Designing a minibinder against a Sel1 repeat protein

The target is a Sel1 repeat-containing protein from Sphaerotilaceae, possibly a single domain of it. The site is mostly helical, with a little adjoining loop, and the binder is a 78-residue miniprotein.

Target sequence: MRPWIALALSTLINLCCWPAAHAAEPVPAGESVAVLQGQADQGDRSARTRLARRYETGEGVPQDVGKAAQLYEQAAHLGDPDAQFALAAMFREGRGVEQDRLFSLVWLRKAATNGHPQARAMVGLPPLVPPPVPPAPAAAASR

Starting binder: SFFFFPKAPGKMSLPEIYIARSIAKHQLAKTQKALAKARKSGKASPEEIERLEDMIIYLQAFIEVLNLKEAEEKAAQA

Predicted starting complex, target first:
């Protein structure tokens, strides 16, 4: 009678309790926006993700969440799991893009497929590398 | 690449959700079989493999959204 309620509540909890830390990595000292822009222009997808973070937070440039979303999208298409995870959060919240629950889940699942550890945990996939600590056996047994 | 896939509809009745989910689950199963066949054949391009993988991702997310809409609609009717 209630298995779909438990599944729906698990999904809602994941969407409502998205970790704020998706945006959290501090920008390293000494990286200027001009340096990041130059690296991104040369096709460095990681630099494009870091540049997007600067525009999202307004660190070193005036905040521009629309430009942040564009840069995340470009890096996400290049396969950067961090950008895919960030873009998923932006669609969930409607920051820089129109809020869209479906595209949020699509990019979350893409990030998980590309190895993002937090995205994998959120969609219920196992870690890619066997952990040195014991895994959670109840989840594995219930497959 | 996902921007060309349809957005989820807005409000849906329970019968509309059930029909859409049945169709999506059928398409998901077909796409998973097509991907397995494409991988086994060795003839599929990397672009064709990625398209099939992206379709699977989209369909899984779409079904999850339909499950959420079902729960919301049942709660609204309670």
């Amino acid at each position: 009678m209630r298995p779909w309620i438990a599944l729906a509540l698990s999904t809602l909890i994941n969407l409502c309790c998205w970790p704020a830390a998706h945006a959290a990595e501090p920008v390293p000292a000494g990286e200027s926006v001009a340096v990041l822009q130059g690296q991104a222009d040369q096709g460095d997808r990681s630099a494009r993700t870091r540049l997007a973070r600067r525009y999202e937070t307004g660190e070193g440039v005036p905040q521009d969440v629309g430009k942040a979303a564009q840069l995340y999208e470009q890096a996400a298409h290049l396969g950067d799991p961090d950008a895919q995870f960030a873009l998923a959060a932006m669609f969930r919240e409607g920051r820089g893009v129109e809020q869209d629950r479906l595209f949020s889940l699509v990019w979350l699942r893409k990030a998980a497929t590309n190895g993002h550890p937090q995205a994998r945990a959120m969609v219920g996939l196992p870690p890619l590398v066997p952990p040195p600590v014991p895994p959670a056996p109840a989840a594995a047994a219930s497959r | 690449s996902f921007f060309f896939f349809p957005k989820a509809p807005g409000k849906m009745s329970l019968p509309e959700i059930y029909i859409a989910r049945s169709i999506a689950k059928h398409q998901l199963a077909k796409t998973q079989k097509a991907l397995a066949k494409a991988r086994k054949s060795g003839k599929a391009s990397p672009e064709e493999i990625e398209r099939l993988e992206d379709m699977i991702i989209y369909l899984q997310a779409f079904i999850e959204v339909l499950n959420l809409k079902e729960a919301e609609e049942k709660a609204a009717q309670a």

Every structure and binding outcome here is a computational prediction, and none comes from an assay. Each design makes substitutions in the best binder so far, the incumbent, and is compared with it.

Design 1. The binder gets serine in place of Ala8, a loop residue grazing target Leu102, and methionine in place of Leu68, which rests on target Leu12 from the binder's second helix. Gain, loss or no change? Prediction: a gain, and this becomes the incumbent. Ser8 packs against Leu102 and makes a backbone hydrogen bond to target Asp100, while Met68 lies against target Arg101. A better-anchored loop or methionine's flexible reach could be responsible.

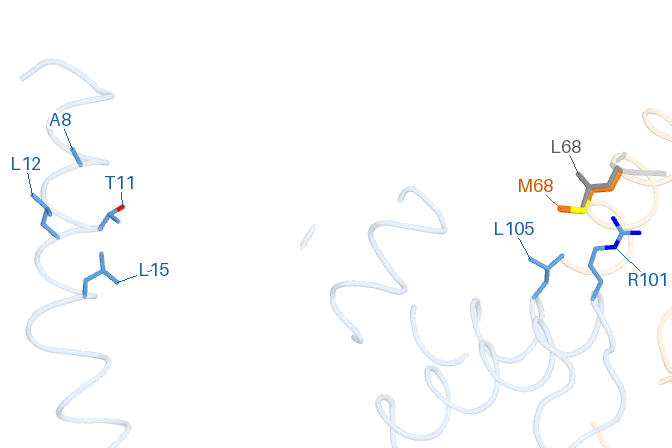
Methionine in place of Leu68 near target Leu12, Leu15 and Arg101, with the old side chain gray, the new one orange and target residues blue. Each close-up shows one of several predicted models, with close polar atoms joined by dashes; only those that persist from model to model count as bonds in the text.

Design 2. Phenylalanine goes in place of Pro6, which brushes target Leu102 and Phe103, and aspartate in place of Glu72, which forms a salt bridge with target Arg101. Would this variant outcompete the incumbent? Prediction: no, it would plausibly lose badly. Phe6 only skims Phe103, and Asp72 is probably too short for the bridge. Binder Phe4 picks up target His77, but the loop loses its Lys7 contact with Phe103 and its Ser8 bond to Asp100.

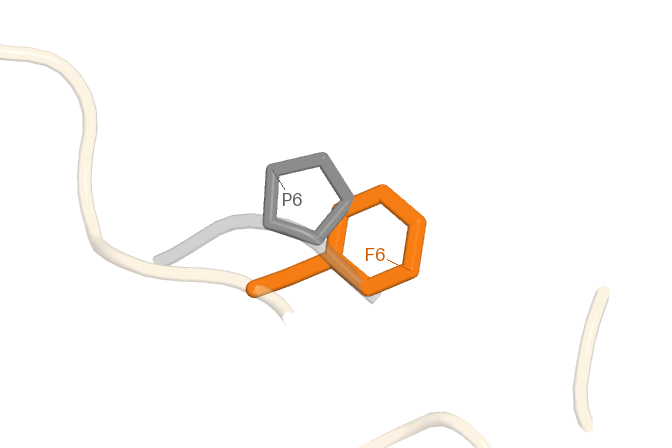
Phenylalanine in place of Pro6, with no target residue close enough to draw.

Design 3. This has tyrosine in place of Phe62, which sits on target Leu102, tyrosine in place of Met68, which sits on target Arg101, and arginine in place of Lys69, which has no lasting target contact. Is it a weaker or stronger partner? Prediction: much weaker, with no reliable bound arrangement. A buried hydroxyl at 62 or a rigid ring at 68 may fit poorly.

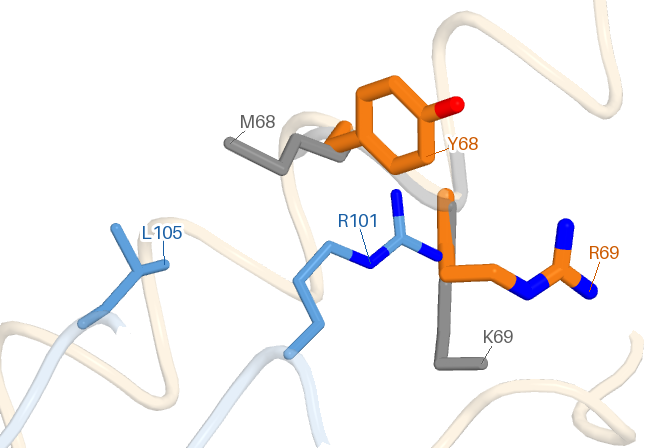
Tyrosine in place of Met68 and arginine in place of Lys69, overlaid on the incumbent's pose beside target Arg101 and Leu105.

Design 4. Next is tyrosine in place of Phe2, nestled against target Val106, Trp107 and Lys110, with tryptophan in place of Glu72, the partner of target Arg101. Is this worse at binding than the incumbent? Prediction: yes, far worse. No convincing complex emerges, perhaps because tryptophan cannot supply the salt bridge or the added hydroxyl disturbs a greasy contact.

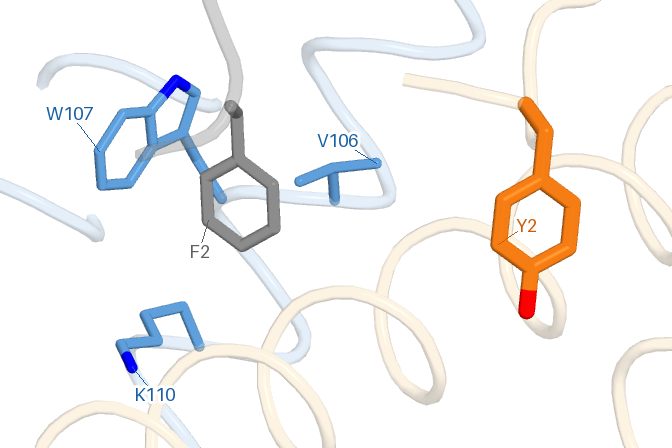
Tyrosine in place of Phe2, overlaid on the incumbent's pose beside target Val106, Trp107 and Lys110.

Design 5. Alanine goes in place of Pro6, at the fringe of target Leu102 and Phe103, and lysine in place of Glu53, which has no regular target partner. Does the variant bind more strongly? Prediction: no, more weakly. The binder shifts position, although Ala6 grazes the same residues and Lys53 stays free. A floppier loop or the reversed charge might be the cause.

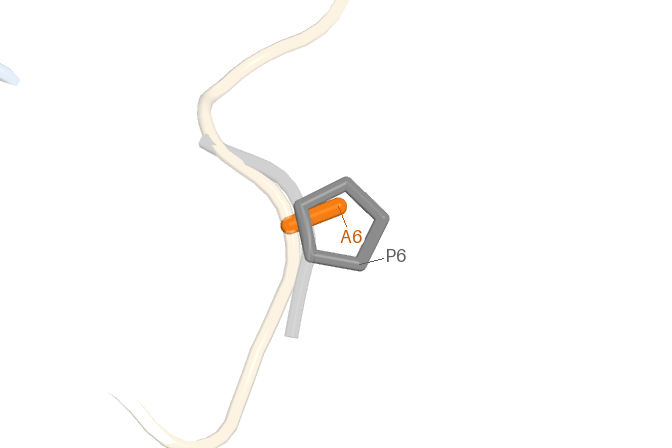
Alanine in place of Pro6, with no target residue within drawing range.

Design 6. This has isoleucine in place of Phe5, which skims target Phe103, aspartate in place of Gln60, which hydrogen-bonds to target Arg109, and tyrosine in place of Val65, which meets target Arg101 and Leu102. Does it attach better? Prediction: no, about as before, so the incumbent stays. Ile5 settles onto target Phe103, Val106 and Trp107, Tyr65 keeps valine's partners, and Asp60 touches Arg109 without the hydrogen bond. Binder Phe2 loses Trp107, one of several shifts that may cancel out.

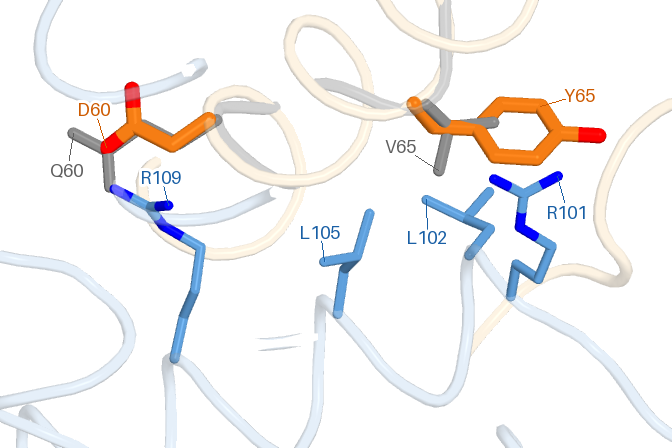
Tyrosine in place of Val65 and aspartate in place of Gln60, with target Arg101, Leu102, Leu105 and Arg109.

Design 7. Alanine goes in place of Ile57, which presses on target Val106 and Lys110, and tryptophan in place of Tyr58, which covers target Leu102. Gain, loss or no change? Prediction: a large loss, leaving the binder's placement uncertain. Shrinking one side chain while enlarging its neighbor may spoil a close hydrophobic fit.

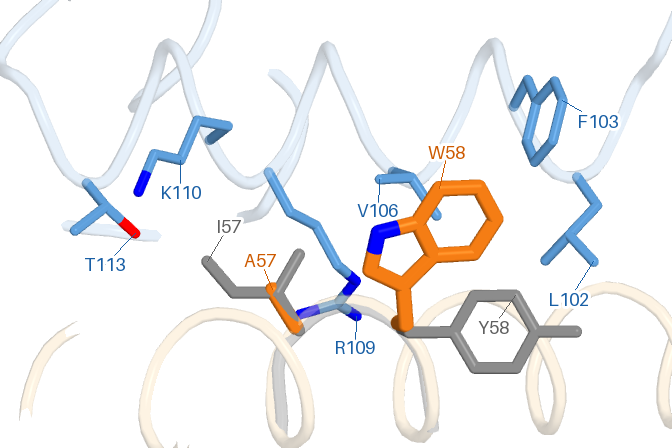
Tryptophan in place of Tyr58 and alanine in place of Ile57, overlaid on the incumbent's pose near target Leu102, Val106 and Lys110.

Design 8. Here valine goes in place of Ser8, which contacts target Asp100 and Leu102, and lysine in place of the unpartnered Glu53. Would this outcompete the incumbent? Prediction: no, it would plausibly lose. Val8 keeps Leu102 but drops the backbone bond to Asp100, and binder Lys7 leaves target Phe103. Branching may distort the loop, though Lys53, shared with design 5, is also a suspect.

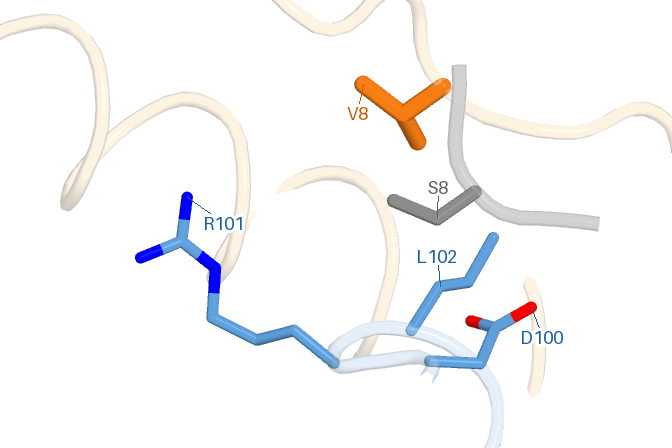
Valine in place of Ser8, with target Asp100, Arg101 and Leu102.

Design 9. This pairs alanine in place of Pro6, lightly touching target Leu102 and Phe103, with asparagine in place of Tyr58, which lies on Leu102. Weaker partner or stronger? Prediction: far weaker, without a dependable docking position. Design 5 still docks with Ala6, which suggests that small, polar asparagine is a poor cover for the leucine.

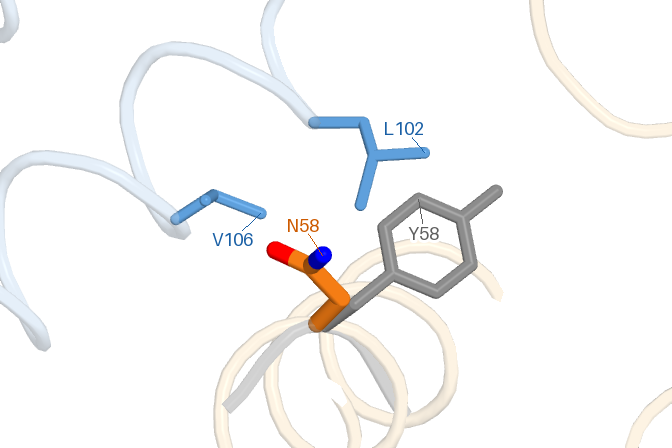
Asparagine in place of Tyr58, overlaid on the incumbent's pose near target Leu102 and Val106.

Design 10. Leucine goes in place of Lys7, which pairs with target Glu98 and leans on Phe103, and glycine in place of Ser8, which meets target Asp100 and Leu102. Is binding worse? Prediction: yes, much worse, and the binder finds no clear seat. Losing the charge while loosening the backbone could unmoor the loop.

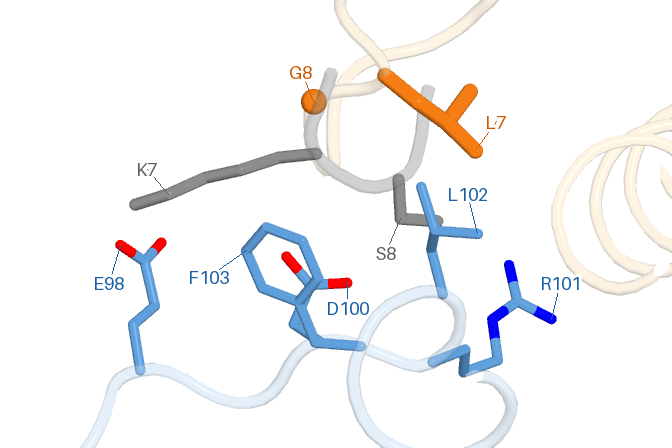
Leucine in place of Lys7 and glycine in place of Ser8, with target Glu98, Asp100, Leu102 and Phe103.

Design 11. Tryptophan goes in place of Ala61, tucked against target Leu105 and Val106, and tyrosine in place of Glu64, which touches Leu105 and pairs with target Arg109. Does this bind more strongly? Prediction: no, far more weakly, with no trustworthy complex. The rings probably crowd the helices apart, and tyrosine also forfeits the salt bridge.

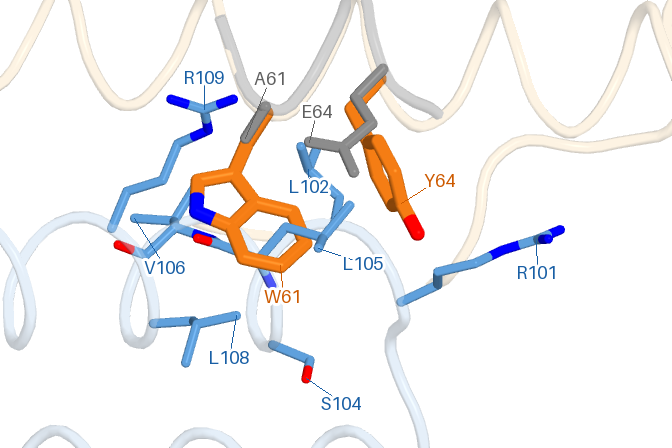
Tryptophan in place of Ala61 and tyrosine in place of Glu64, overlaid on the incumbent's pose near target Leu105, Val106 and Arg109.

Design 12. This has asparagine in place of Phe3, which rests on target Glu73 and His77, glutamine in place of Glu64, which meets target Leu105 and Arg109, and aspartate in place of the unengaged Lys69. Does it attach better? Prediction: yes, and it takes over as incumbent. Asn3 hydrogen-bonds to His77, Gln64 hydrogen-bonds to Arg109 while touching target Thr11 and Leu105, and Asp69 forms a salt bridge with target Arg101. Binder Ser8 adds bonds to target Asp100 and the Leu102 backbone, though Lys7 loses target Glu98. Turning a positive charge negative beside Arg101 plausibly helps, but no substitution is tested alone.

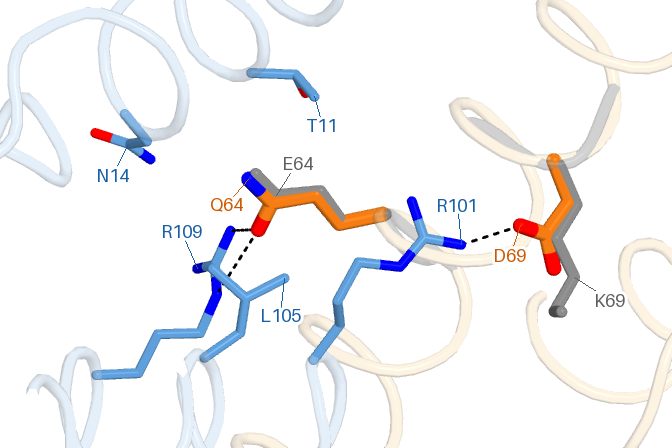
Glutamine in place of Glu64 and aspartate in place of Lys69, with target Thr11, Arg101, Leu105 and Arg109.

Design 13. Histidine goes in place of both Phe4, in the loop, and Ile19, in the first helix, neither of which holds on to the target. Gain, loss or no change? Prediction: a gain, so both substitutions carry forward. Neither histidine engages the target steadily, and the contacts do not explain the result.

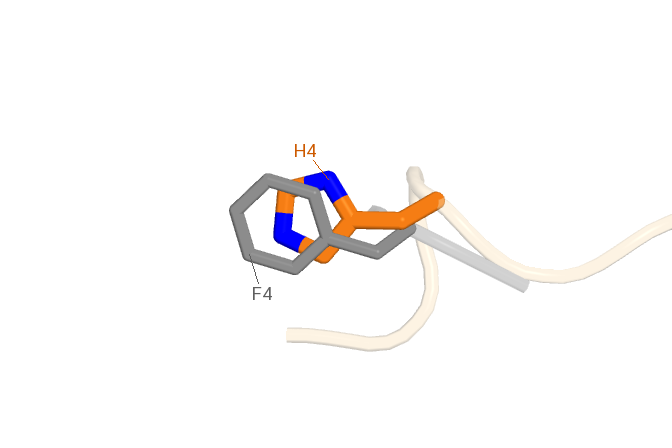
Histidine in place of Phe4, with no target residue near enough to show.

Design 14. Phenylalanine goes in place of Asn3, now only brushing target Glu73 and His77, and aspartate in place of Glu72, still paired with target Arg101. Would this outcompete the incumbent? Prediction: no, it would plausibly lose. Phe3 spreads over target Glu73, His77, Phe91 and Phe103, but Asp72 hardly reaches Arg101. As in design 2, the broken salt bridge is a likely cost.

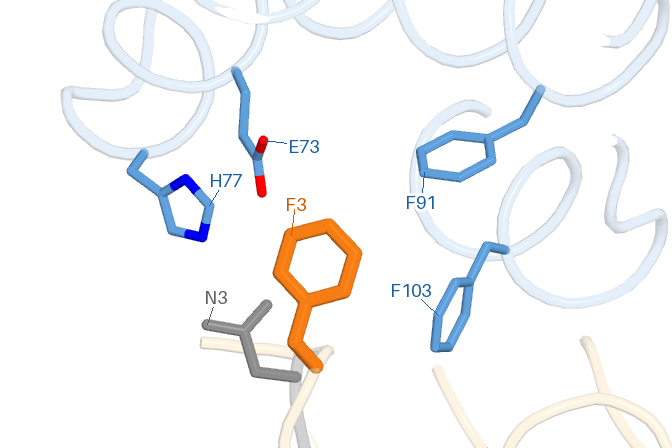
Phenylalanine in place of Asn3, with target Glu73, His77, Phe91 and Phe103.

Design 15. Tyrosine goes in place of both Asp54, which forms a salt bridge with target Lys110, and Phe62, which rests on target Leu102. Weaker partner or stronger? Prediction: much weaker, with no well-defined binding mode. The lost charge pair may matter, as may the hydroxyl at 62, also present in design 3.

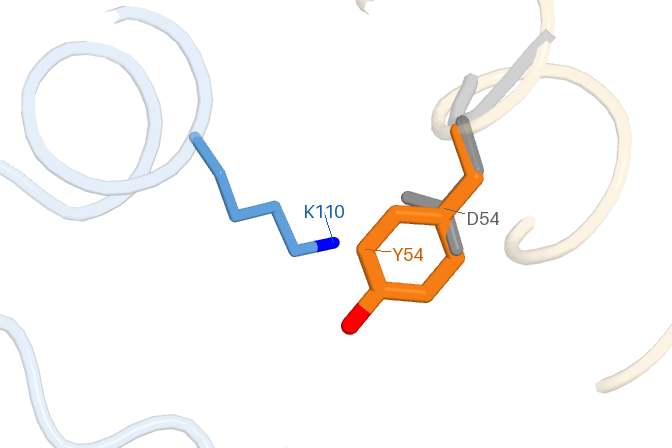
Tyrosine in place of Asp54, overlaid on the incumbent's pose beside target Lys110.

Design 16. This has asparagine in place of Arg21, a first-helix residue without a steady target partner, and methionine in place of Gln60, which lies along target Arg109. Is binding worse? Prediction: no, it is about equivalent, and the incumbent stays. Asn21 remains free and Met60 keeps the Arg109 contact, suggesting that position 60 needs no particular polar group.

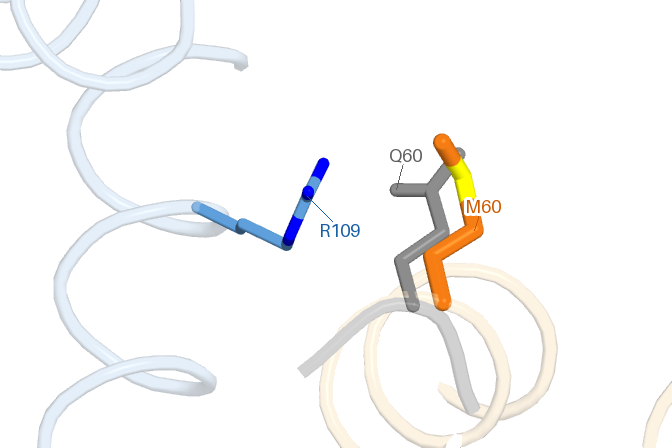
Methionine in place of Gln60, with target Arg109.

Design 17. Valine goes in place of Phe62, on target Leu102, arginine in place of Gln64, on target Leu105 and Arg109, and tyrosine in place of Glu72, paired with target Arg101. Does this bind more strongly? Prediction: no, far more weakly, and the bound geometry is unresolved. Thinner packing, repulsion from Arg109 and a missing salt bridge could all contribute.

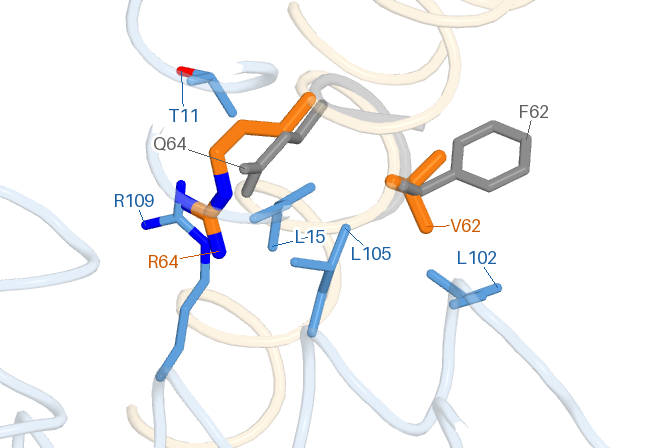
Arginine in place of Gln64 and valine in place of Phe62, overlaid on the incumbent's pose near target Leu102, Leu105 and Arg109.

The best overall is design 13, which also carries the substitutions from designs 1 and 12. It is predicted to bind far better than the starting binder, with a confidently modelled interface.

Final binder: SFNHFPKSPGKMSLPEIYHARSIAKHQLAKTQKALAKARKSGKASPEEIERLEDMIIYLQAFIQVLNMDEAEEKAAQA

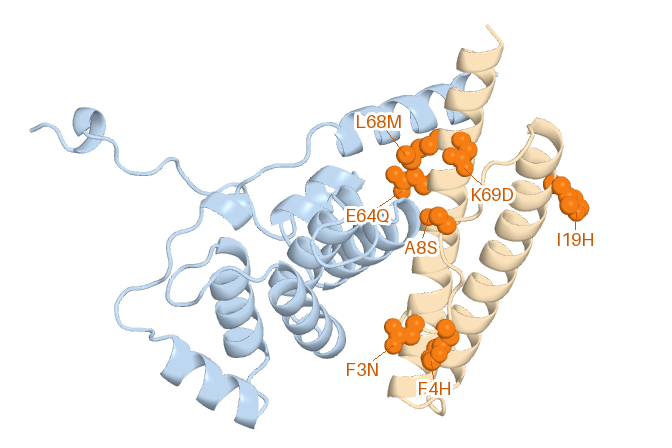
The final complex, with the target pale blue, the binder pale orange and side chains that differ from the start as orange spheres.

So what does this target want? The predictions favor close hydrophobic packing on target Leu102, Leu105 and Val106, supplied by binder Ile57, Tyr58, a small Ala61, Phe62 and Val65. Nearby, binder Phe2 covers target Trp107, and a flexible Met68 reaches target Leu12, Leu15 and Arg101.

Around that core they favor complementary polar groups. Binder Asp69 and the long Glu72 face target Arg101, Glu50 and Asp54 face target Lys110, and Gln64 hydrogen-bonds to target Arg109. In the binder's loop, Lys7 pairs with target Glu98 in the final model, while Ser8 bonds to target Asp100 and the Leu102 backbone.

Binder positions 60 and 65 appear to have some latitude. Since substitutions always come in groups, the warnings are provisional, but the predictions favor keeping Pro6 and Glu53, and avoiding changes of size or polarity in the core, a positive charge facing Arg109, or the loss of the acids that meet Arg101 and Lys110.